Antibody substitutions at a surface of ORC1-type DNA replication protein 3

The surface that this antibody covers on ORC1-type DNA replication protein 3 of Halobacterium salinarum combines helices rich in charged side chains with a more hydrophobic loop at the C-terminus. All structures and binding outcomes described here are computational predictions, and none has been measured.

The target sequence is: MVKGTPLSGKSLLFALTRLDRNNPEKEWFRTSEIHEVYQTVARDVEVEPKGYNRALELLNKHVTTGVLESKKKERGDQGKFRSYSLQGDVESTRTGLINSTPELQTLMGW

The starting antibody Fv is: VH: QITLKESGPTLVKPTQTLTLTCTFSGFSIDDPLVGVSWIRQPPGKALEWLASIIWSDIKTYNPSLKSRLTVTKDTSKNQVVLTMTNMDPVDTATYYCARLDNGLLAYWGQGTLVTVSS VL: DIQMTQSPSSLSTSVGDRVTITCRASQDILWPLAWYQQKPGKAPKLLIYDASKLQSGVASRFSGSGSGTDFTFTISSLQPEDVATYFCQQKRGALMTFGQGTKLEIK

Predicted complex (target, then binder):
Amino acid sequence: MVKGTPLSGKSLLFALTRLDRNNPEKEWFRTSEIHEVYQTVARDVEVEPKGYNRALELLNKHVTTGVLESKKKERGDQGKFRSYSLQGDVESTRTGLINSTPELQTLMGW
Amino acid sequence: QITLKESGPTLVKPTQTLTLTCTFSGFSIDDPLVGVSWIRQPPGKALEWLASIIWSDIKTYNPSLKSRLTVTKDTSKNQVVLTMTNMDPVDTATYYCARLDNGLLAYWGQGTLVTVSS
Amino acid sequence: DIQMTQSPSSLSTSVGDRVTITCRASQDILWPLAWYQQKPGKAPKLLIYDASKLQSGVASRFSGSGSGTDFTFTISSLQPEDVATYFCQQKRGALMTFGQGTKLEIK
């Protein structure tokens, strides 16, 4: 499912899997939370991280393919934001990303 | 049963190049998600990671030592080789190889003490 | 680079006591954190991975906790065979670093 996705989209998904692994009681993660971890992933693979709006577009492509589910919340004083949930096994998703993405292979175990 | 064993000289002179071989069984270095790491430990001191090589032949090195280190693999022999140039008495340590598996080192060789002395 | 700071550097306590060792990372977050036991003349043995998960075949008296920058390793009831040096280890990207170690002794 994740083959053919650009490196930034794969890196965002990898960042989400790390958040999900470390927060087993939490199903939904905001774009901002994913983007913050993604910046570390991008730097560790020596790539300039994409900005917030591009990250949102890439995460929404994963929703279209069924890898993620999204929901939108409105808060009165902050406007709209999106959250994402991984639709599958975290470890299987991480394994698939590592096997299909040479740039992420040094992050094995991260 | 996974095993690893370090081999090579136990005594080298300052400025010489150290070559250590890790010979292992029970897995292939081409198995997905597998690597081999080299770690050293000076007597009575902390562990220091030196280098790793993973199944896809990506090599990584401790930045403070990178100019002195080379790691290679030979899948047909079940071996990983570490080369460290310009040895100095401060490099005296026990050298370990270990299987790298999901960022973890669950399987270690017994270690080999390398003494650098005139 | 990420520095791992362990405390205490040494600890002397009695059989049956609860032992607590801490490890602090110089940078946040989501780091895989492992704990190893090393007895004299031997290679390290992996006990805990991913901060809190027990390695197969490791006694249940060993545990780990923490996230972000602050991590704790606990032996619930010290046994004589637990005399060893304990190390934390992290791996960020390709880089791997170890704590300085904590030498555990029995009074």

Numbering is sequential along each chain and follows no antibody scheme. Antibody residues are marked heavy or light, and all others belong to the target. At the start, the heavy chain lies over Ile98, Gln105, Met108 and Gly109, while light Asp50 forms salt bridges with Arg18 and Arg21, and light Arg92 pairs with Asp44. Each mutant is built on, and compared with, the best design so far, called the working design.

The first mutant carries light W31F, in CDR-L1, where the tryptophan only grazes Arg18. With this substitution in place, the target is predicted to be engaged about as well as by the starting design, which is retained. The phenylalanine rests against Asn22, and either aromatic ring seems acceptable here.

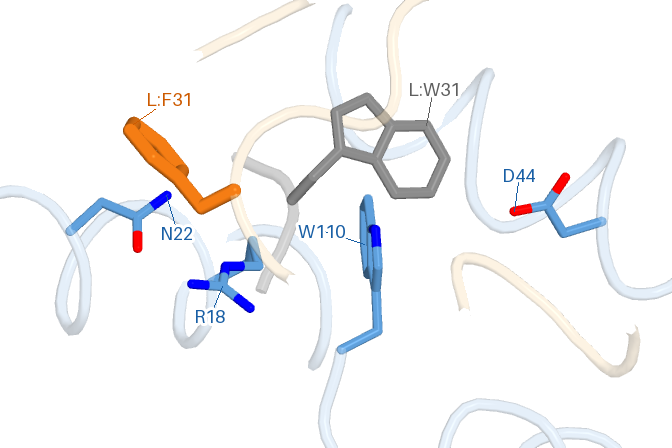
Light W31F beside target Arg18, Asn22, Asp44 and Trp110, with the old side chain gray, the new one orange and target residues blue. Each close-up shows one of several predicted models, with close polar atoms joined by dashes; the description keeps to bonds found in a majority of the models.

Heavy I58Q + N102W replaces a CDR-H2 isoleucine that skims Pro102, Gln105 and Thr106, and a CDR-H3 asparagine lying against Gly109. The model suggests that the pair leaves affinity lower than before, and it is dropped. The glutamine hydrogen-bonds to Gln105 and the Pro102 backbone, and the tryptophan meets Arg94 and Thr95. However, heavy Trp55 leaves Ile98 and light Asp50 loses its bridge to Arg18, which may outweigh the gains.

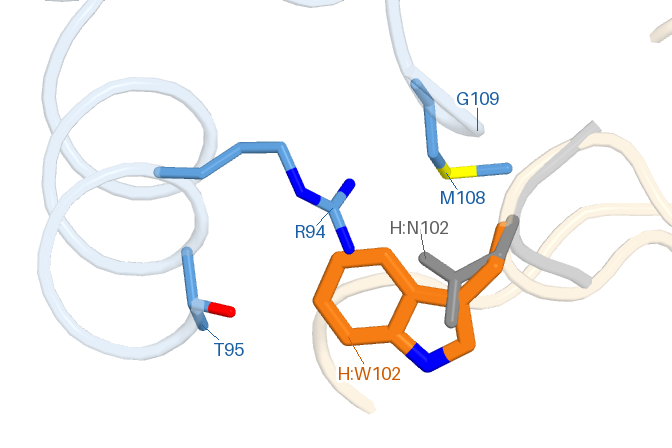
Heavy N102W with target Arg94, Thr95, Met108 and Gly109.

Heavy L33M + light R92K alters the CDR-H1 leucine on Ile98 and the CDR-L3 arginine that touches Thr40 and pairs with Asp44. In the prediction, this binder underperforms the working design and is set aside. The methionine keeps Ile98, but the lysine touches Asp44 without a salt bridge. Conserving charge may not conserve the geometry of an ion pair, although neither substitution is tested alone.

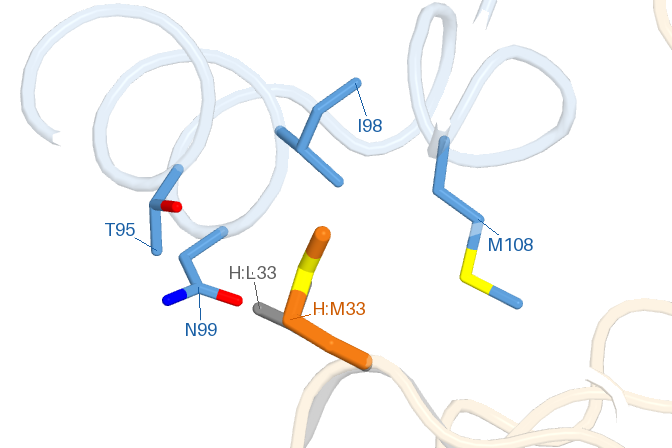
Heavy L33M with target Thr95, Ile98, Asn99 and Met108.

Heavy N102D puts a negative charge in place of the asparagine against Gly109. This mutant is predicted to bind the target better and becomes the working design. The aspartate forms salt bridges with Arg21 and Arg94. Because the side chain hardly changes size, charge complementarity is the likely reason.

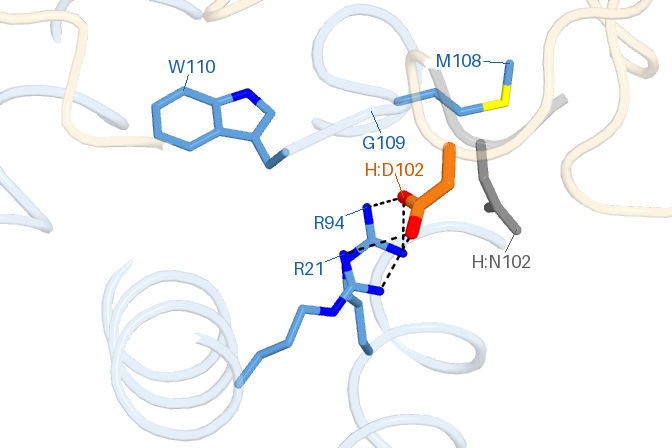
Heavy N102D with target Arg21, Arg94 and Gly109.

Heavy V36L + D102N enlarges a CDR-H1 valine with no stable target contact and reverts the aspartate that bridges Arg21 and Arg94. Should both substitutions be made, recognition is expected to deteriorate sharply, so neither is kept. The asparagine hydrogen-bonds to Arg21 and, backbone to backbone, to Gly109 and Trp110, but the salt bridges vanish and the antibody shifts. Lost charge probably contributes, and the leucine may disturb the loop from within.

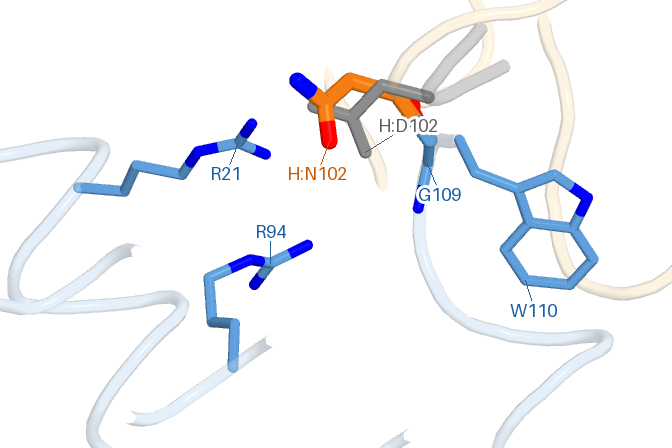
Heavy D102N with target Arg21, Arg94, Gly109 and Trp110.

The binder next receives heavy D102G + light P32Y, removing the same bridging aspartate and a CDR-L1 proline at the fringe of Arg18. The computed outcome for binding is an improvement, and both are carried forward. The glycine only brushes Met108, Gly109 and Trp110, whereas the tyrosine hydrogen-bonds to Arg18 and lies against both it and Trp110. A ring bearing a hydroxyl suits the flat, polar end of an arginine, and may more than repay the lost salt bridges.

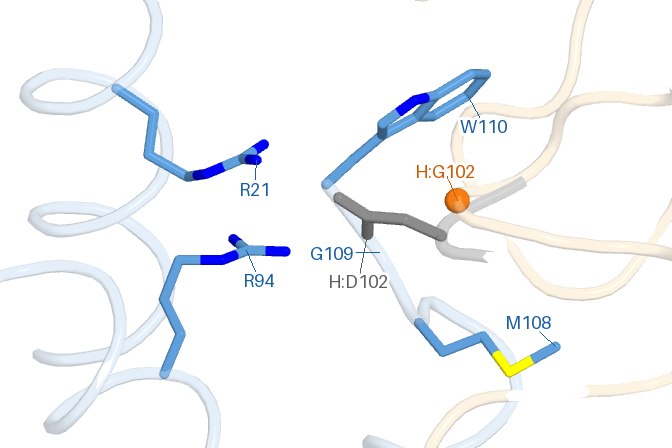
Heavy D102G with target Arg21, Arg94, Met108, Gly109 and Trp110.

Heavy G102N restores asparagine in place of that loosely contacting glycine. With it, the modelled target is engaged about as well as by the working design, so glycine stays. The asparagine contacts Gly109 and Trp110 to no evident benefit. This mutant differs from the start only by light P32Y, which points to the tyrosine as the source of the preceding gain.

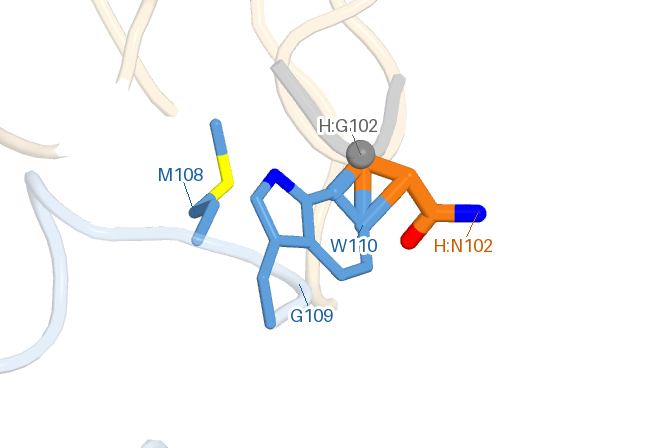
Heavy G102N with target Met108, Gly109 and Trp110.

Heavy G102E places an acid at the same site on the edge of the target's terminal loop. The model suggests that this leaves affinity about where it was, and glycine again stays. The glutamate bridges Arg21 and Arg94, but heavy Ile54 and heavy Leu100 lose Met108. These changes may cancel, or the salt bridges may matter less once light Tyr32 is present.

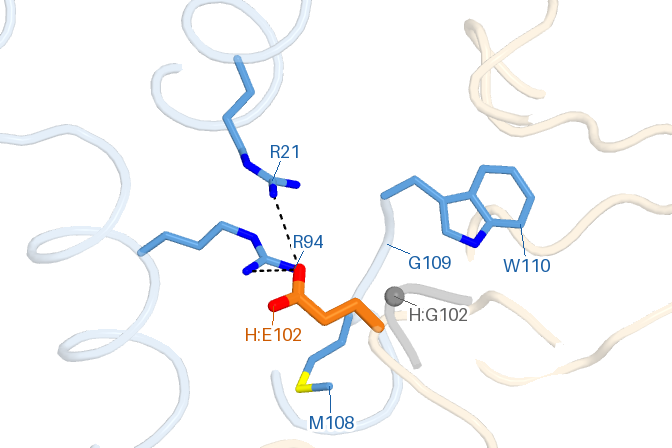
Heavy G102E with target Arg21, Arg94, Met108 and Trp110.

Heavy L100M + light Y32E changes the CDR-H3 leucine on Met108 and the tyrosine on Arg18 and Trp110. The binder bearing them is computed to underperform the working design and is discarded. The methionine still meets Met108, while the glutamate forms a salt bridge with Arg18 but does not contact Trp110. Loss of the aromatic ring is a plausible cause, though the pairing prevents a firm assignment.

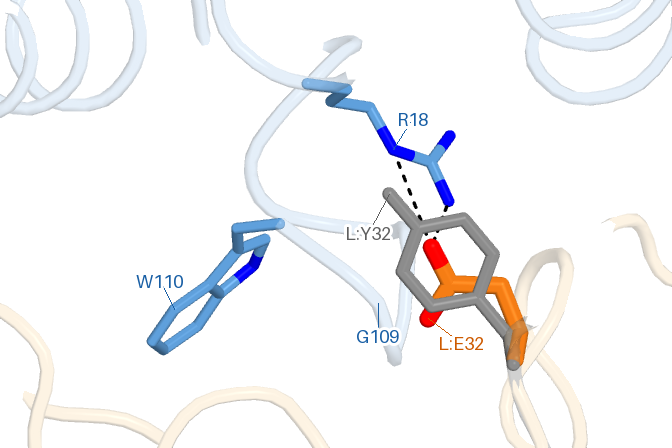
Light Y32E with target Arg18, Gly109 and Trp110.

Heavy L100M + light L33V again replaces the leucine on Met108, now alongside a CDR-L1 leucine without lasting target contact. This mutant is predicted to bind better and becomes the working design. Neither new side chain touches the target consistently, so direct contacts do not explain the gain. Elsewhere, heavy Leu33 takes over Met108 from heavy Ile54, light Tyr32 reaches Gly109, and light Tyr49 in the framework meets Trp110. The loops may settle differently through either substitution or both.

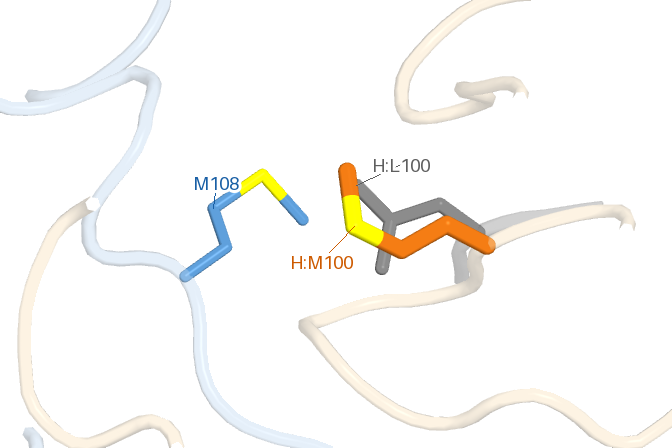
Heavy L100M with target Met108.

Light Q27D + Y32E makes CDR-L1 more acidic, replacing a glutamine that skims Arg43 and the tyrosine on Arg18 and Gly109. With these in place, the target is predicted to be engaged less well, and the working design stands. The aspartate finds no stable partner, and although the glutamate pairs with Arg18, the antibody moves and heavy Leu104 loses Trp110. An ion pair again appears a poor exchange for the tyrosine.

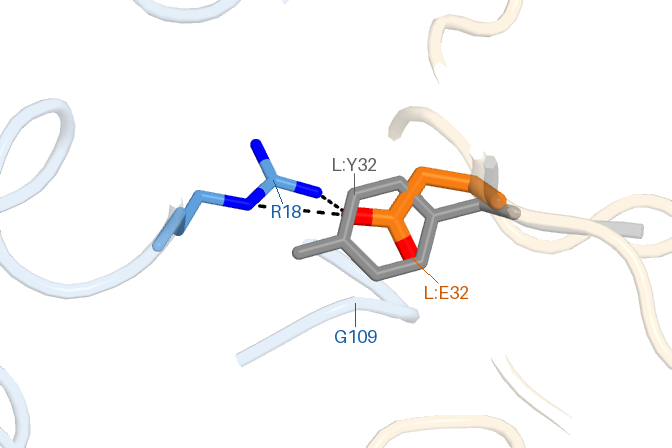
Light Y32E with target Arg18 and Gly109.

Heavy G102W introduces the largest side chain where glycine lightly meets Met108, Gly109 and Trp110. The model suggests that it leaves affinity lower than before, and it is not adopted. The tryptophan presses against those residues as well as Arg94 and Ile98, so the contacts alone do not explain the decline. Its bulk may strain CDR-H3 or screen Arg94 from water.

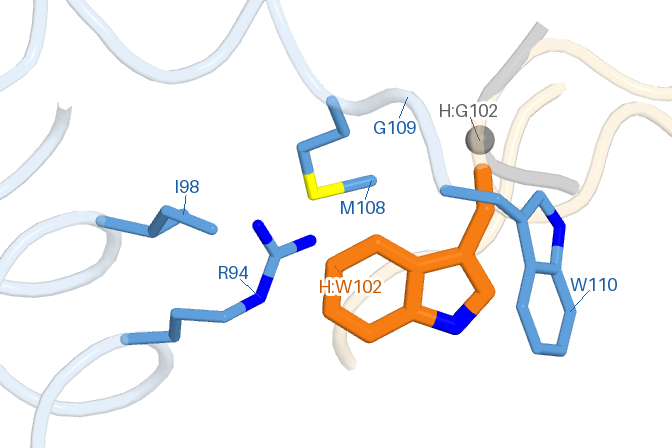
Heavy G102W with target Arg94, Ile98, Met108, Gly109 and Trp110.

Heavy G102N + light Y32P returns that glycine, and the tyrosine on Arg18 and Gly109, to their starting identities. Should both be reverted, recognition is expected to deteriorate greatly, and the working design is kept. The antibody repositions, with the asparagine just reaching Gly109 and the proline against Asn22 instead of Arg18. Since heavy G102N alone is neutral in an earlier background, the missing tyrosine is the likelier cause.

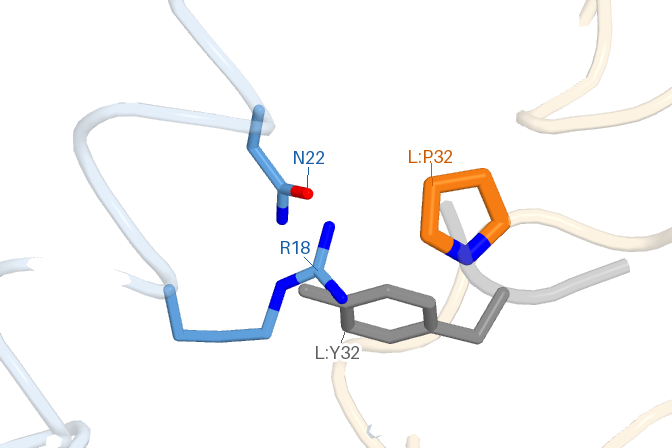
Light Y32P with target Arg18 and Asn22, the old binder superposed on the new pose.

Heavy I54N + light W31T introduces polar residues for the CDR-H2 isoleucine on Gln105 and the tryptophan that now covers Arg18, Leu19 and Asn22. The computed outcome for binding is a steep decline, and the pair is rejected. The antibody cannot be placed reliably, so no new contacts can be described. Nonpolar bulk at one or both sites probably helps seat it.

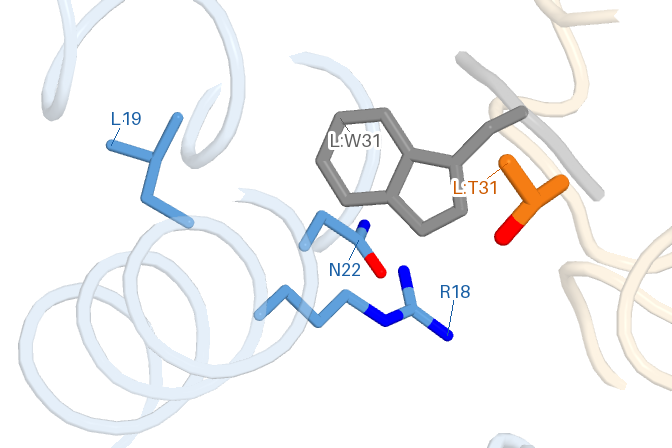
Light W31T with target Arg18, Leu19 and Asn22.

Light A94H enlarges a CDR-L3 alanine in marginal contact with Thr106 and Leu107. With histidine in place, predicted engagement roughly matches that of the working design, which keeps its alanine. The histidine lies against both residues and hydrogen-bonds to Thr106 and the Asp44 backbone. These bonds may only repay the cost of removing water from a polar ring.

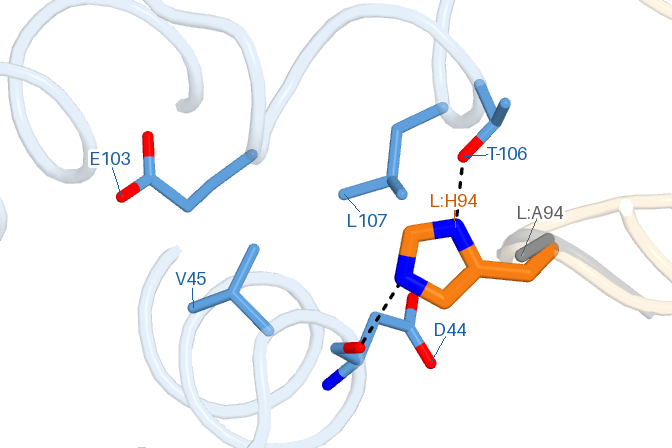
Light A94H with target Asp44, Thr106 and Leu107.

Heavy T60A + G102N trims a CDR-H2 threonine resting on Thr106 and replaces the glycine beside the terminal loop. The model suggests that affinity ends lower than before, so neither is retained. The alanine loses Thr106, while the asparagine hydrogen-bonds to Arg94 and contacts Gly109 and Trp110. Given the earlier tolerance of asparagine, suspicion falls on the loss of threonine, although the background has since changed.

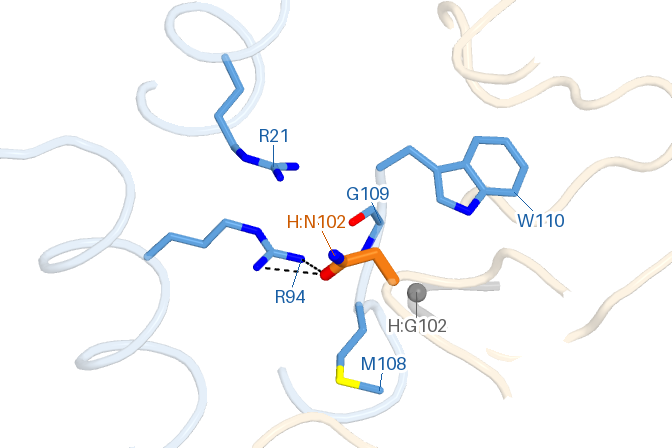
Heavy G102N with target Arg94, Gly109 and Trp110.

Light W31Y + Y32D alters the tryptophan over Arg18, Leu19 and Asn22 and the neighbouring tyrosine on Arg18 and Gly109. This binder is predicted to underperform the working design by a wide margin and is dropped. The new tyrosine hydrogen-bonds to Asn22 and the Arg18 backbone but misses Leu19, and the aspartate pairs with Arg18. Reduced aromatic coverage probably costs more than these polar bonds return.

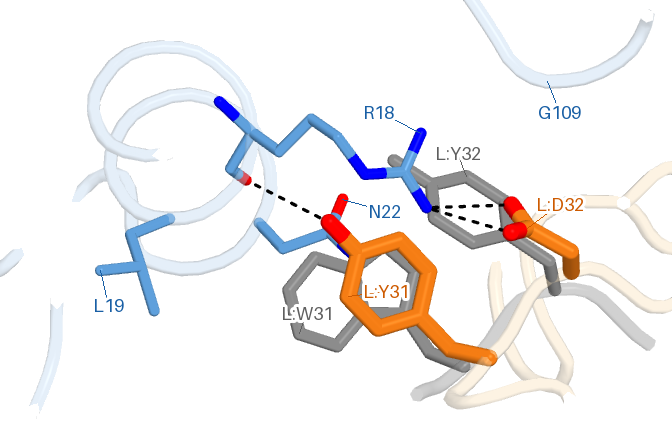
Light W31Y + Y32D with target Arg18, Leu19, Asn22 and Gly109.

The best design overall carries heavy L100M + N102G and light P32Y + L33V. It is predicted to bind far better than the start, and its interface is modelled with confidence.

Its sequence is: VH: QITLKESGPTLVKPTQTLTLTCTFSGFSIDDPLVGVSWIRQPPGKALEWLASIIWSDIKTYNPSLKSRLTVTKDTSKNQVVLTMTNMDPVDTATYYCARMDGGLLAYWGQGTLVTVSS VL: DIQMTQSPSSLSTSVGDRVTITCRASQDILWYVAWYQQKPGKAPKLLIYDASKLQSGVASRFSGSGSGTDFTFTISSLQPEDVATYFCQQKRGALMTFGQGTKLEIK

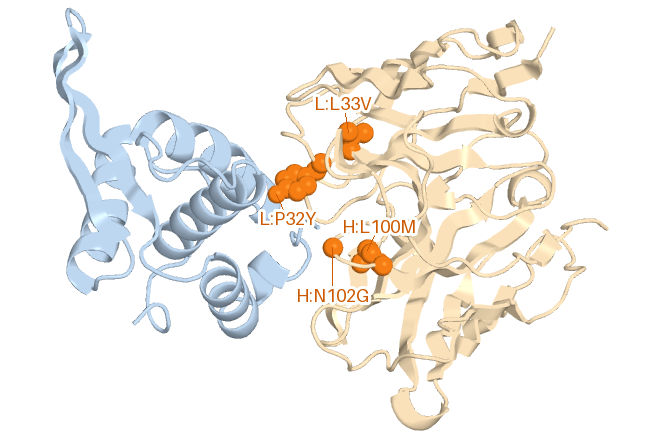
The whole final complex, with the target pale blue, the binder pale orange and side chains that differ from the start as orange spheres.

The predictions most clearly favor tyrosine at light 32, offering Arg18 both a ring and a hydrogen bond, beside an aromatic residue at light 31. They also favor keeping heavy Ile54 on Gln105, heavy Thr60 on Thr106 and light Arg92 paired with Asp44, although this evidence comes from paired substitutions. In the best model, heavy Trp55 covers Ile98 and Gln105, heavy Leu33 meets Met108, and heavy Leu104 and light Tyr49 give Trp110 hydrophobic company. Heavy Met100 and light Val33 are favored as a pair, apparently acting indirectly. At heavy 102, aspartate helps in the starting background, but with light Tyr32 present, glycine, asparagine and glutamate serve about equally.

The predictions disfavor tryptophan at heavy 102, an acid or proline at light 32, and small polar residues at heavy 54 and light 31 together. Despite the many arginines on this surface, they favor preserving aromatic and hydrophobic coverage over trading it for another salt bridge.